User: The target is small ribosomal subunit protein uS17c: MAKKETSGIVVSNKMNKTIVVAVKKQIPHKKYGKIITKTNKYYAHDSFNECCIGDRVKIQEIRPLSKNKRWNLIELITKK

The starting antibody Fv, numbered sequentially along each chain, is: VH: QVQLVQSGAEVKKPGASVKVSCKASGYMLTKYAIHWVRQAPGQGLEYMGWIKQSKGKINYAQKFQGRVTMTRDTSISTVYMEVRRLRSDDTAVYYCATFLPVDNVWGQGTLVTVSS VL: DIVMTQSPSSLSASVGDRVTITCRASQNIGDNLHWYQHEPGKAPKLLIYAADTLAGGVTSRFSGSGSGTDFTLTISTLQPEDFATYYCLQLYSSIPTFGGGTKVDIK

Computed backbone of the complex, before any changes:
Amino acid sequence: MAKKETSGIVVSNKMNKTIVVAVKKQIPHKKYGKIITKTNKYYAHDSFNECCIGDRVKIQEIRPLSKNKRWNLIELITKK
Amino acid sequence: QVQLVQSGAEVKKPGASVKVSCKASGYMLTKYAIHWVRQAPGQGLEYMGWIKQSKGKINYAQKFQGRVTMTRDTSISTVYMEVRRLRSDDTAVYYCATFLPVDNVWGQGTLVTVSS
Amino acid sequence: DIVMTQSPSSLSASVGDRVTITCRASQNIGDNLHWYQHEPGKAPKLLIYAADTLAGGVTSRFSGSGSGTDFTLTISTLQPEDFATYYCLQLYSSIPTFGGGTKVDIK
């Protein structure tokens, strides 16, 4: 089974070698049928502290490095 | 496309210093950490350290702490790696690289020969 | 520093063979294990990242497995272009470390 990849915006880089990435996903509202946006936050490993708040990044799901950190940084997205 | 282009081969005597340059083209150099790796003849790859340009953050592998200095000139998208007090066992090909999987890019390598 | 122990240090194989190379980390690194191919005169080439994910443009003959401390690179059907030296690299810590390498020679 291929590991999940997703992209989002870095909202925190205060922890050493760890970024918090906000990932927005549009889902249908079960009862009303309209599209709503759900934001999930993921902890990702950034070994070299490469990210700044506001950066768009791609992260890959991994086997946990700690209880909360289940993702790796794999790309700093520089294209619009 | 991103490319890392290194300075040319050098021949040095023991006790001298060498400064190898690594220029990024098509790249925002300040966005990525630049890593330095060397390979001595008949030996494996050896990690030396990295420099993150935007914040001036630098980490050296313990073996090289005190002998290696990394610097940068963002106006020309270039990082430098200097090895001081050269010994014959510093003879190696030196590489600069970026290590994110999507942008995993290596320079062509710089041969540094240290001989009396 | 995290010590990466790679085995074997060398092996001889024929075209068509299945080749298996192992790498062990001195501590848990999760999936932060990457495999490189290195031919003399060329820069190293990323084959596998995050233990088991094939890098872009790399043939599916290469595969990786493992997590934590024990990792394996497999070449399913060795081809002439696969005779090279292979290295594992951990990117978990702020100072990466390579394994000692595995030279794959033609028999």

All structures and binding effects here are computed, not measured.

In the first step, do heavy Lys31 to Ile and heavy Ala33 to Lys reduce predicted affinity?

Expert: Yes, predicted affinity drops sharply, so the start remains the running best. Heavy Lys31 only grazes the target, but heavy Ala33 sits against target Glu50 and hydrogen-bonds to it through its backbone. A long lysine may not fit there, though the variant cannot be placed reliably enough to tell.

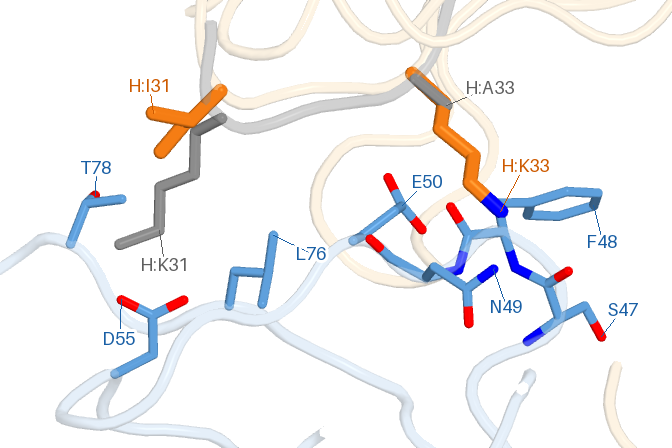
Heavy Lys31 to Ile and Ala33 to Lys, laid onto the starting pose near target Glu50 and Leu76, with old side chains gray, new ones orange and target residues blue. Only one of the repeated predictions is pictured each time, with dashes for its possible hydrogen bonds; some don't hold up in repeat predictions, and the text doesn't count them.

User: Give a verdict on light Asp52 to Glu with light Pro96 to Leu: tighter, looser or the same?

Expert: Looser, by prediction, and both are dropped. Light Asp52 in CDR-L2 forms salt bridges with target Lys3 and Arg63, while light Pro96 in CDR-L3 rests on target Phe48. Glutamate keeps the charge, so its extra length or the loss of the rigid proline may matter, but the new pose is uncertain.

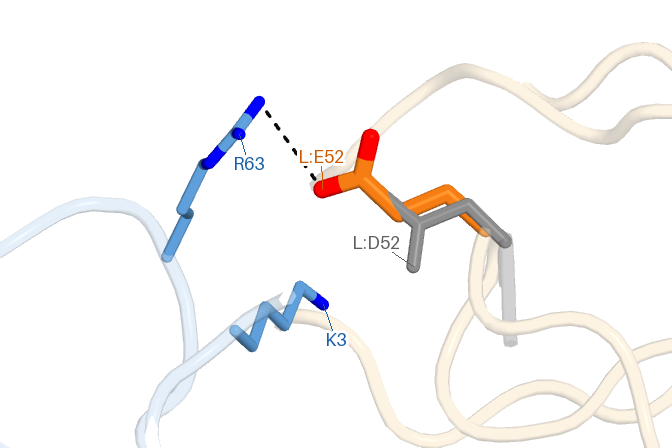
Light Asp52 to Glu, with target Lys3 and Arg63.

User: Claim: heavy Leu100 to Val with light Tyr49 to Ile beats the running best. Agree or disagree?

Expert: Disagree; it is predicted to bind worse. Heavy Leu100 in CDR-H3 lies along the target strand from Leu73 to Leu76, whereas light Tyr49, in the framework, makes only glancing contact. Valine may be too short to cover that strand, although no dependable pose shows this.

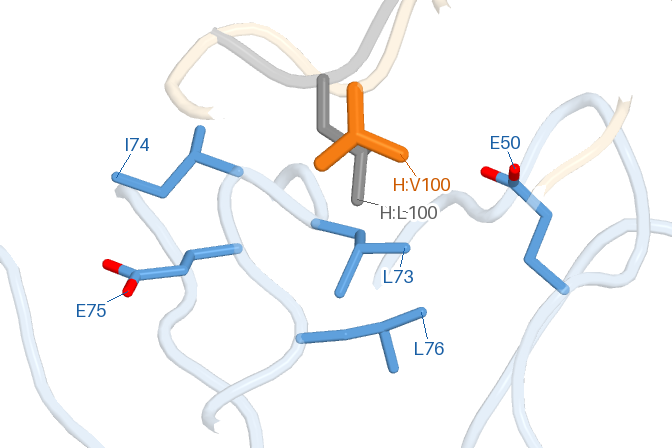
Heavy Leu100 to Val, with target Glu50 and Leu73 through Leu76.

User: Which binds more tightly, the running best or a variant with heavy Val102 to Ala and light Leu91 to Tyr?

Expert: Neither; they look equivalent in the predictions, so the start stays. Heavy Ala102 keeps the contact with target Glu75 and adds a backbone hydrogen bond to Ile74. Light Tyr91, like leucine, touches target Phe48 and bonds to Ser47 through its backbone. Both largely preserve their predecessors' roles.

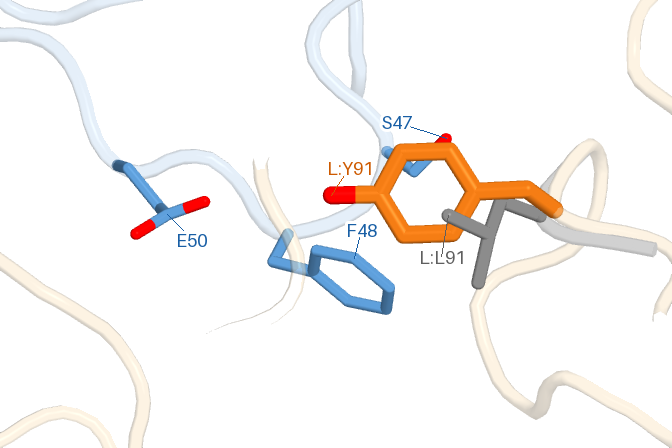
Light Leu91 to Tyr, with target Ser47, Phe48 and Glu50.

User: Classify binding after heavy Ser54 to Arg and heavy Val102 to Leu as increased, decreased or unchanged.

Expert: Increased, as modelled, making this the running best. Heavy Ser54 in CDR-H2 has no lasting contact, but arginine reaches a salt bridge with target Asp55, bonds to the Glu50 backbone and leans on Cys52. Heavy Leu102 keeps target Glu75, and both nestles against Ile74 and bonds to its backbone. Longer side chains seem to suit both sites, though the credit cannot be divided.

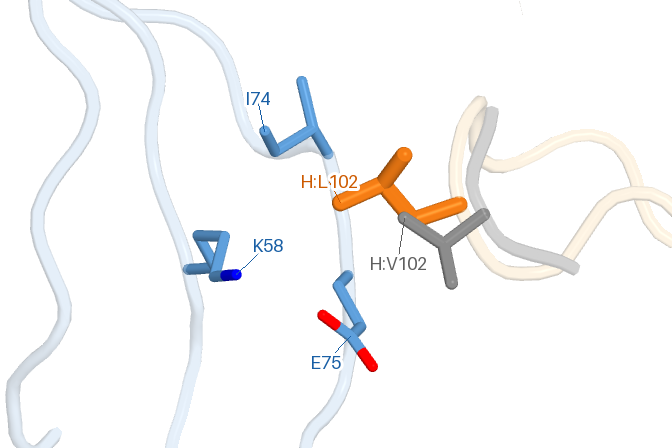
Heavy Val102 to Leu, with target Lys58, Ile74 and Glu75.

User: If the binder carried heavy Leu100 to Val, Leu102 to Val and Asp103 to Arg, plus light Ser93 to Gln, would binding get stronger?

Expert: No, it is expected to weaken. Heavy Val100 keeps target Glu75 but loses Leu73 and Leu76, and heavy Val102 loses the backbone bond to Ile74. Heavy Arg103 turns a like-charge encounter with target Glu75 into a salt bridge, but gives up aspartate's bond to the Leu76 backbone. Light residue 93 stays peripheral. The new charge pair apparently cannot repay the lost grip on the strand.

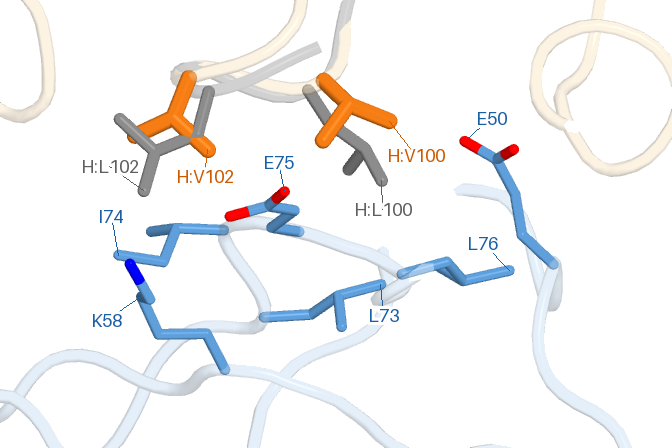
Heavy Leu100 to Val and Leu102 to Val, with target Leu73 through Leu76.

User: Do heavy His35 to Thr and Leu102 to Arg, with light Asp31 to Gly and Thr53 to Gly, reduce affinity?

Expert: Yes, computed affinity decreases. Heavy Arg102 gains salt bridges with target Glu5 and Glu75, but approaches the positive Lys58 and loses the Ile74 backbone bond. Heavy Thr35 hardly reaches target Phe48, which histidine contacts. The glycines erase light Asp31's hold on target Lys3, Ile62 and Arg63, and light Thr53's hydrogen bond to Gln60. These losses probably outweigh the gains.

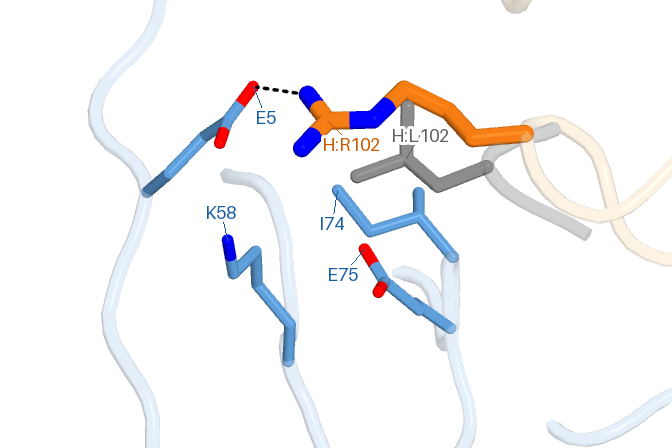
Heavy Leu102 to Arg, with target Glu5, Lys58, Ile74 and Glu75.

User: What is the verdict on heavy Leu100 to Thr with light Asp52 to Gln?

Expert: Looser, the predictions say. Threonine at heavy 100 gives up target Leu73, Glu75 and Leu76, consistent with a need for leucine's reach. Neutral glutamine at light 52 loses the salt bridge with target Lys3. Either could explain the decline.

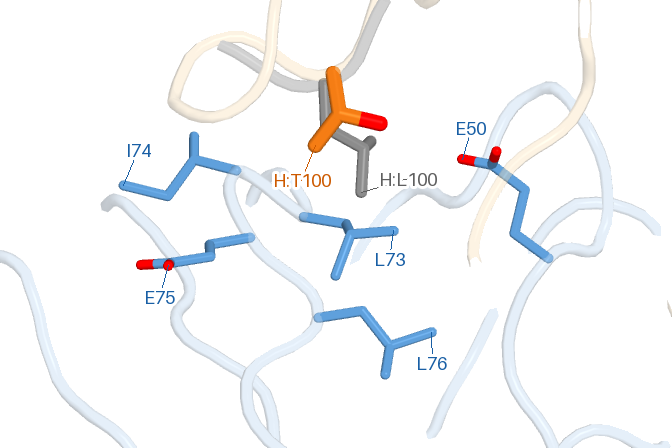
Heavy Leu100 to Thr, with target Glu50 and Leu73 through Leu76.

User: Claim: heavy Tyr27 to Trp, with light Thr53 to Gln, Ser93 to Thr and Ser94 to Val, makes a better binder. Agreed?

Expert: Disagree; modelled binding is worse. Heavy Trp27 loosens tyrosine's contact with target Thr78. Light Gln53 keeps the bond to target Gln60 and adds contact with Lys3, while light 93 and 94 contribute little before or after. Light Tyr92 loses its backbone bond to target Ser47, but these mixed changes offer no clear cause.

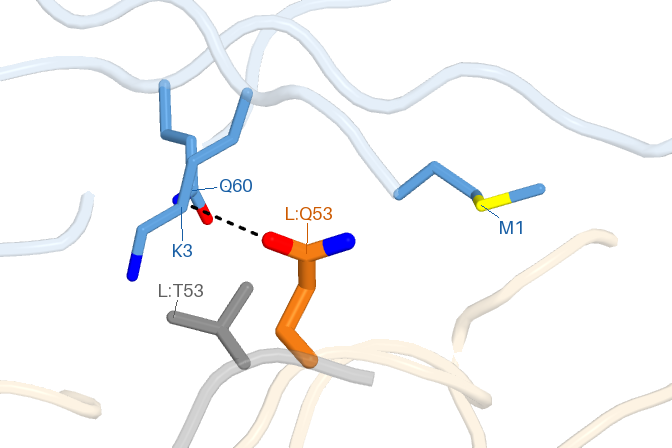
Light Thr53 to Gln, with target Met1, Lys3 and Gln60.

User: Compare the running best with heavy His35 to Ser and Arg54 to Lys, plus light Gly30 to Asp and Asp31 to His. Which binds more tightly?

Expert: The running best, by a wide predicted margin. The variant has no trustworthy pose. It alters heavy His35 on target Phe48, heavy Arg54 at Asp55 and light Asp31 at Lys3 and Arg63, along with the marginal light Gly30. Disturbing three separate anchors may simply be too much.

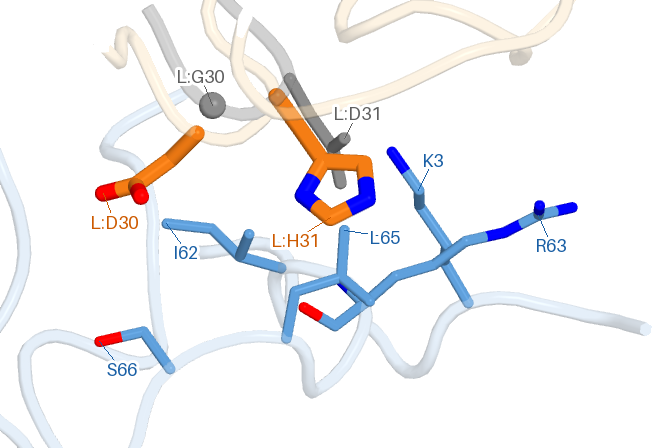
Light Asp31 to His and Gly30 to Asp, with target Lys3, Arg63 and Leu65.

User: How would you classify binding with light Asp52 to Arg and light Leu91 to Tyr?

Expert: Decreased, by prediction. Light Arg52 loses the salt bridge with target Lys3 and puts a positive charge beside Arg63. Light Tyr91 keeps the backbone bond to target Ser47 and touches Phe48. Since that tyrosine appeared earlier in a neutral pair, the charge reversal is the likelier cause.

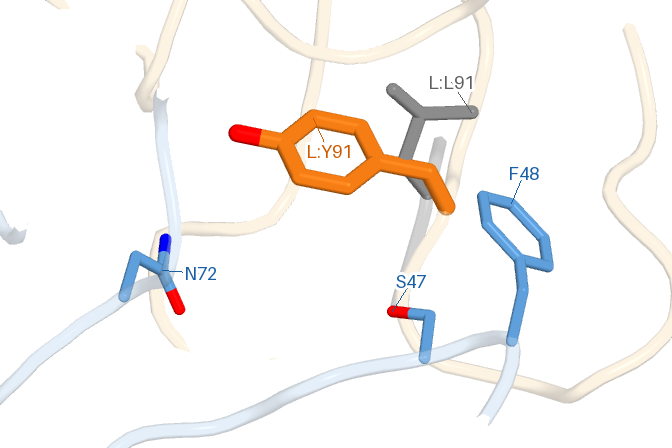
Light Leu91 to Tyr, with target Ser47, Phe48 and Asn72.

User: Would heavy Trp50 to Pro with light Asn32 to Leu strengthen binding?

Expert: Yes, it is predicted to get stronger, and this becomes the running best. Light Leu32 in CDR-L1 trades a hydrogen bond with target Asn72 for snug contact with His45, Leu65 and Asn72, suggesting a spot that welcomes a hydrophobic group. Heavy Pro50 loses tryptophan's contact with target Phe48, although heavy Lys52 now bonds to that residue's backbone. The leucine is the more plausible contributor, but it is not tested alone.

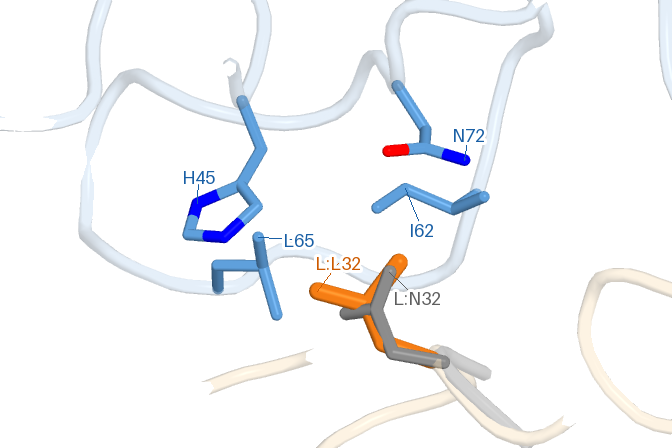
Light Asn32 to Leu, with target His45, Ile62, Leu65 and Asn72.

User: Do heavy His35 to Arg and Pro101 to Val, with light Gly30 to Leu and Asp31 to Asn, reduce affinity?

Expert: Yes, predicted affinity falls steeply, and the pose becomes unreliable. In the running best, heavy His35 touches target Phe48, heavy Pro101 touches Ile74, and light Gly30 skims Leu65. Light Asn31 lacks the charge that pairs with target Lys3. Every variant so far that neutralizes light 31 also changes heavy His35, so their effects remain entangled.

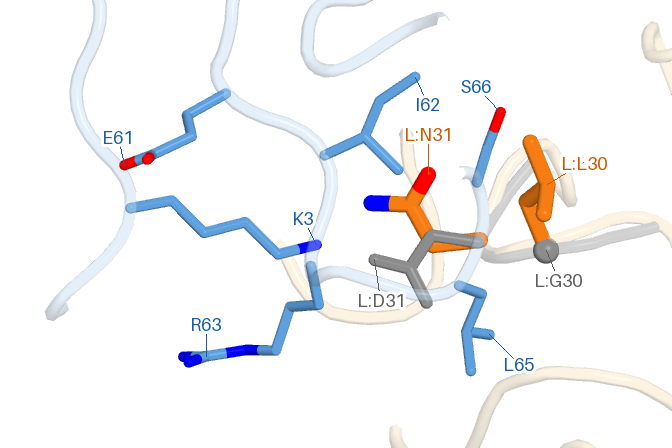
Light Asp31 to Asn and Gly30 to Leu, with target Lys3, Arg63 and Leu65.

User: Give a verdict on heavy Pro50 to Trp and Lys52 to Ile, with light Asp31 to Glu and Tyr92 to Phe.

Expert: Tighter, as computed, and all four substitutions enter the running best. Heavy Trp50 regains target Phe48, and heavy Ile52 exchanges a bond to the Phe48 backbone for contact with Glu50. Light Glu31 gives up target Ile62 but forms salt bridges with both Lys3 and Arg63, where aspartate pairs only with Lys3. Light Phe92 keeps tyrosine's contacts with target His45 and Leu65. The restored aromatic contact and the longer acid may both help.

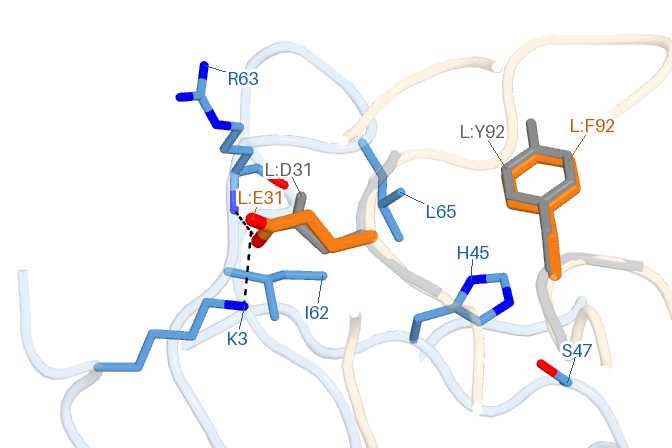
Light Asp31 to Glu and Tyr92 to Phe, with target Lys3, His45, Arg63 and Leu65.

User: Claim: heavy Asp103 to Ser with light Leu91 to Ala improves on the running best. Agree or disagree?

Expert: Disagree; predicted binding is about equal, so neither is kept. Heavy Ser103 removes the like charge beside target Glu75 but also the bond to Leu76. Light Ala91 loses target Phe48 yet retains its backbone bond to Ser47, and light Phe92 gains contacts with His45 and Ser47. Gains and losses may cancel.

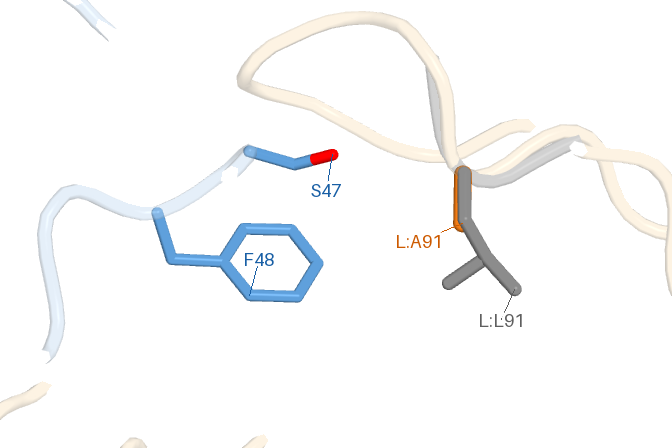
Light Leu91 to Ala, with target Ser47 and Phe48.

User: Which is tighter, the running best or heavy Tyr32 to Trp with light Tyr49 to Asp?

Expert: The running best is predicted to be. Heavy Trp32 keeps target Leu76 and adds Thr78, but heavy Met28 loses Thr78, so little seems gained. Light Asp49 loses tyrosine's hydrogen bond to target Glu5, and an acid is a poor partner for that glutamate. Contacts with target Glu50 and Phe48 also thin out.

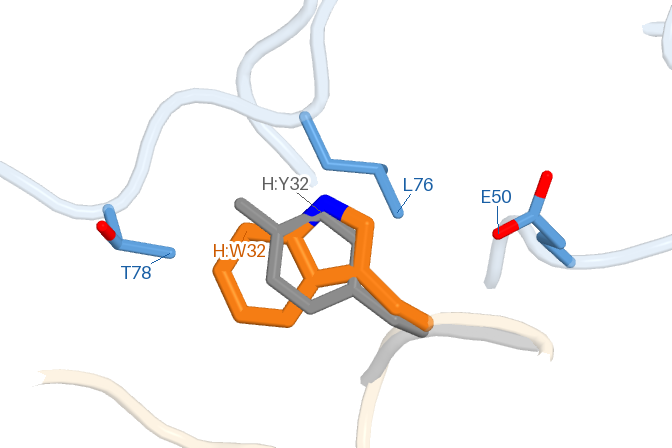
Heavy Tyr32 to Trp, with target Glu50, Leu76 and Thr78.

User: Classify the effect on binding of heavy Lys55 to Trp with light Phe92 to Ser.

Expert: Decreased, in the model. Heavy Lys55 donates hydrogen bonds to the backbone of target Asn49 and Cys51, whereas tryptophan merely rests against Glu50 and Cys52. Light Ser92 bonds to target Lys17 but abandons His45 and Leu65, and light Glu31 loses its salt bridge with Arg63. Both new side chains seem less suited to their surroundings.

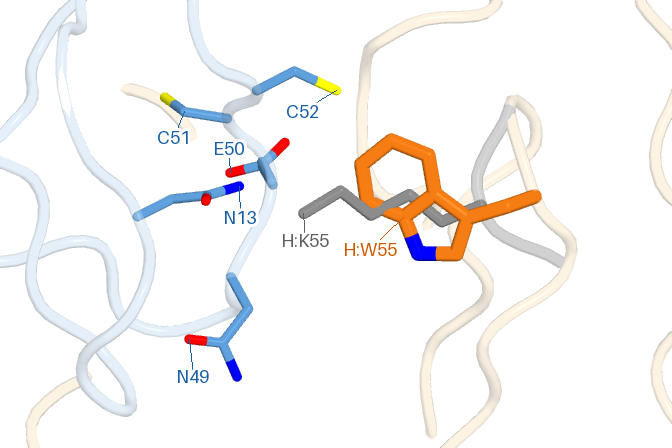
Heavy Lys55 to Trp, with target Asn49, Glu50, Cys51 and Cys52.

User: Which design is best overall?

Expert: The one from step 14, predicted to bind far better than the start and with a confidently modelled interface. It carries heavy Ile52, Arg54 and Leu102, and light Glu31, Leu32 and Phe92: VH: QVQLVQSGAEVKKPGASVKVSCKASGYMLTKYAIHWVRQAPGQGLEYMGWIIQRKGKINYAQKFQGRVTMTRDTSISTVYMEVRRLRSDDTAVYYCATFLPLDNVWGQGTLVTVSS VL: DIVMTQSPSSLSASVGDRVTITCRASQNIGELLHWYQHEPGKAPKLLIYAADTLAGGVTSRFSGSGSGTDFTLTISTLQPEDFATYYCLQLFSSIPTFGGGTKVDIK

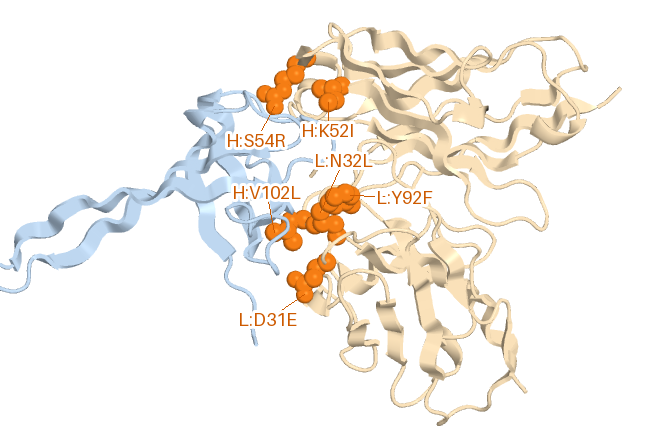
The whole final complex, with the target pale blue, the binder pale orange and side chains that differ from the start as orange spheres.

User: What does this target want from a binder?

Expert: The predictions favor leucines at heavy 100 and 102, flanking Pro101, along the target strand from Leu73 to Leu76. Around target Phe48, they favor a small heavy Ala33 and the rings of heavy His35, heavy Trp50 and light Pro96. Hydrophobic light Leu32 and Phe92 suit target His45 and Leu65.

They also favor acids at light 31 and 52 facing target Lys3 and Arg63, with glutamate at 31 and aspartate at 52. Long basic side chains at heavy 54 and 55 reach target Asp55 and the backbone from Asn49 to Cys51. Light 91 appears tolerant, perhaps because its bond to target Ser47 uses the backbone.

The predictions argue against shortening heavy 100, crowding heavy 33, neutralizing or reversing the light-chain acids, and chasing salt bridges with target Glu75 at the expense of existing contacts. Every step combines substitutions, so each single-position preference remains an inference.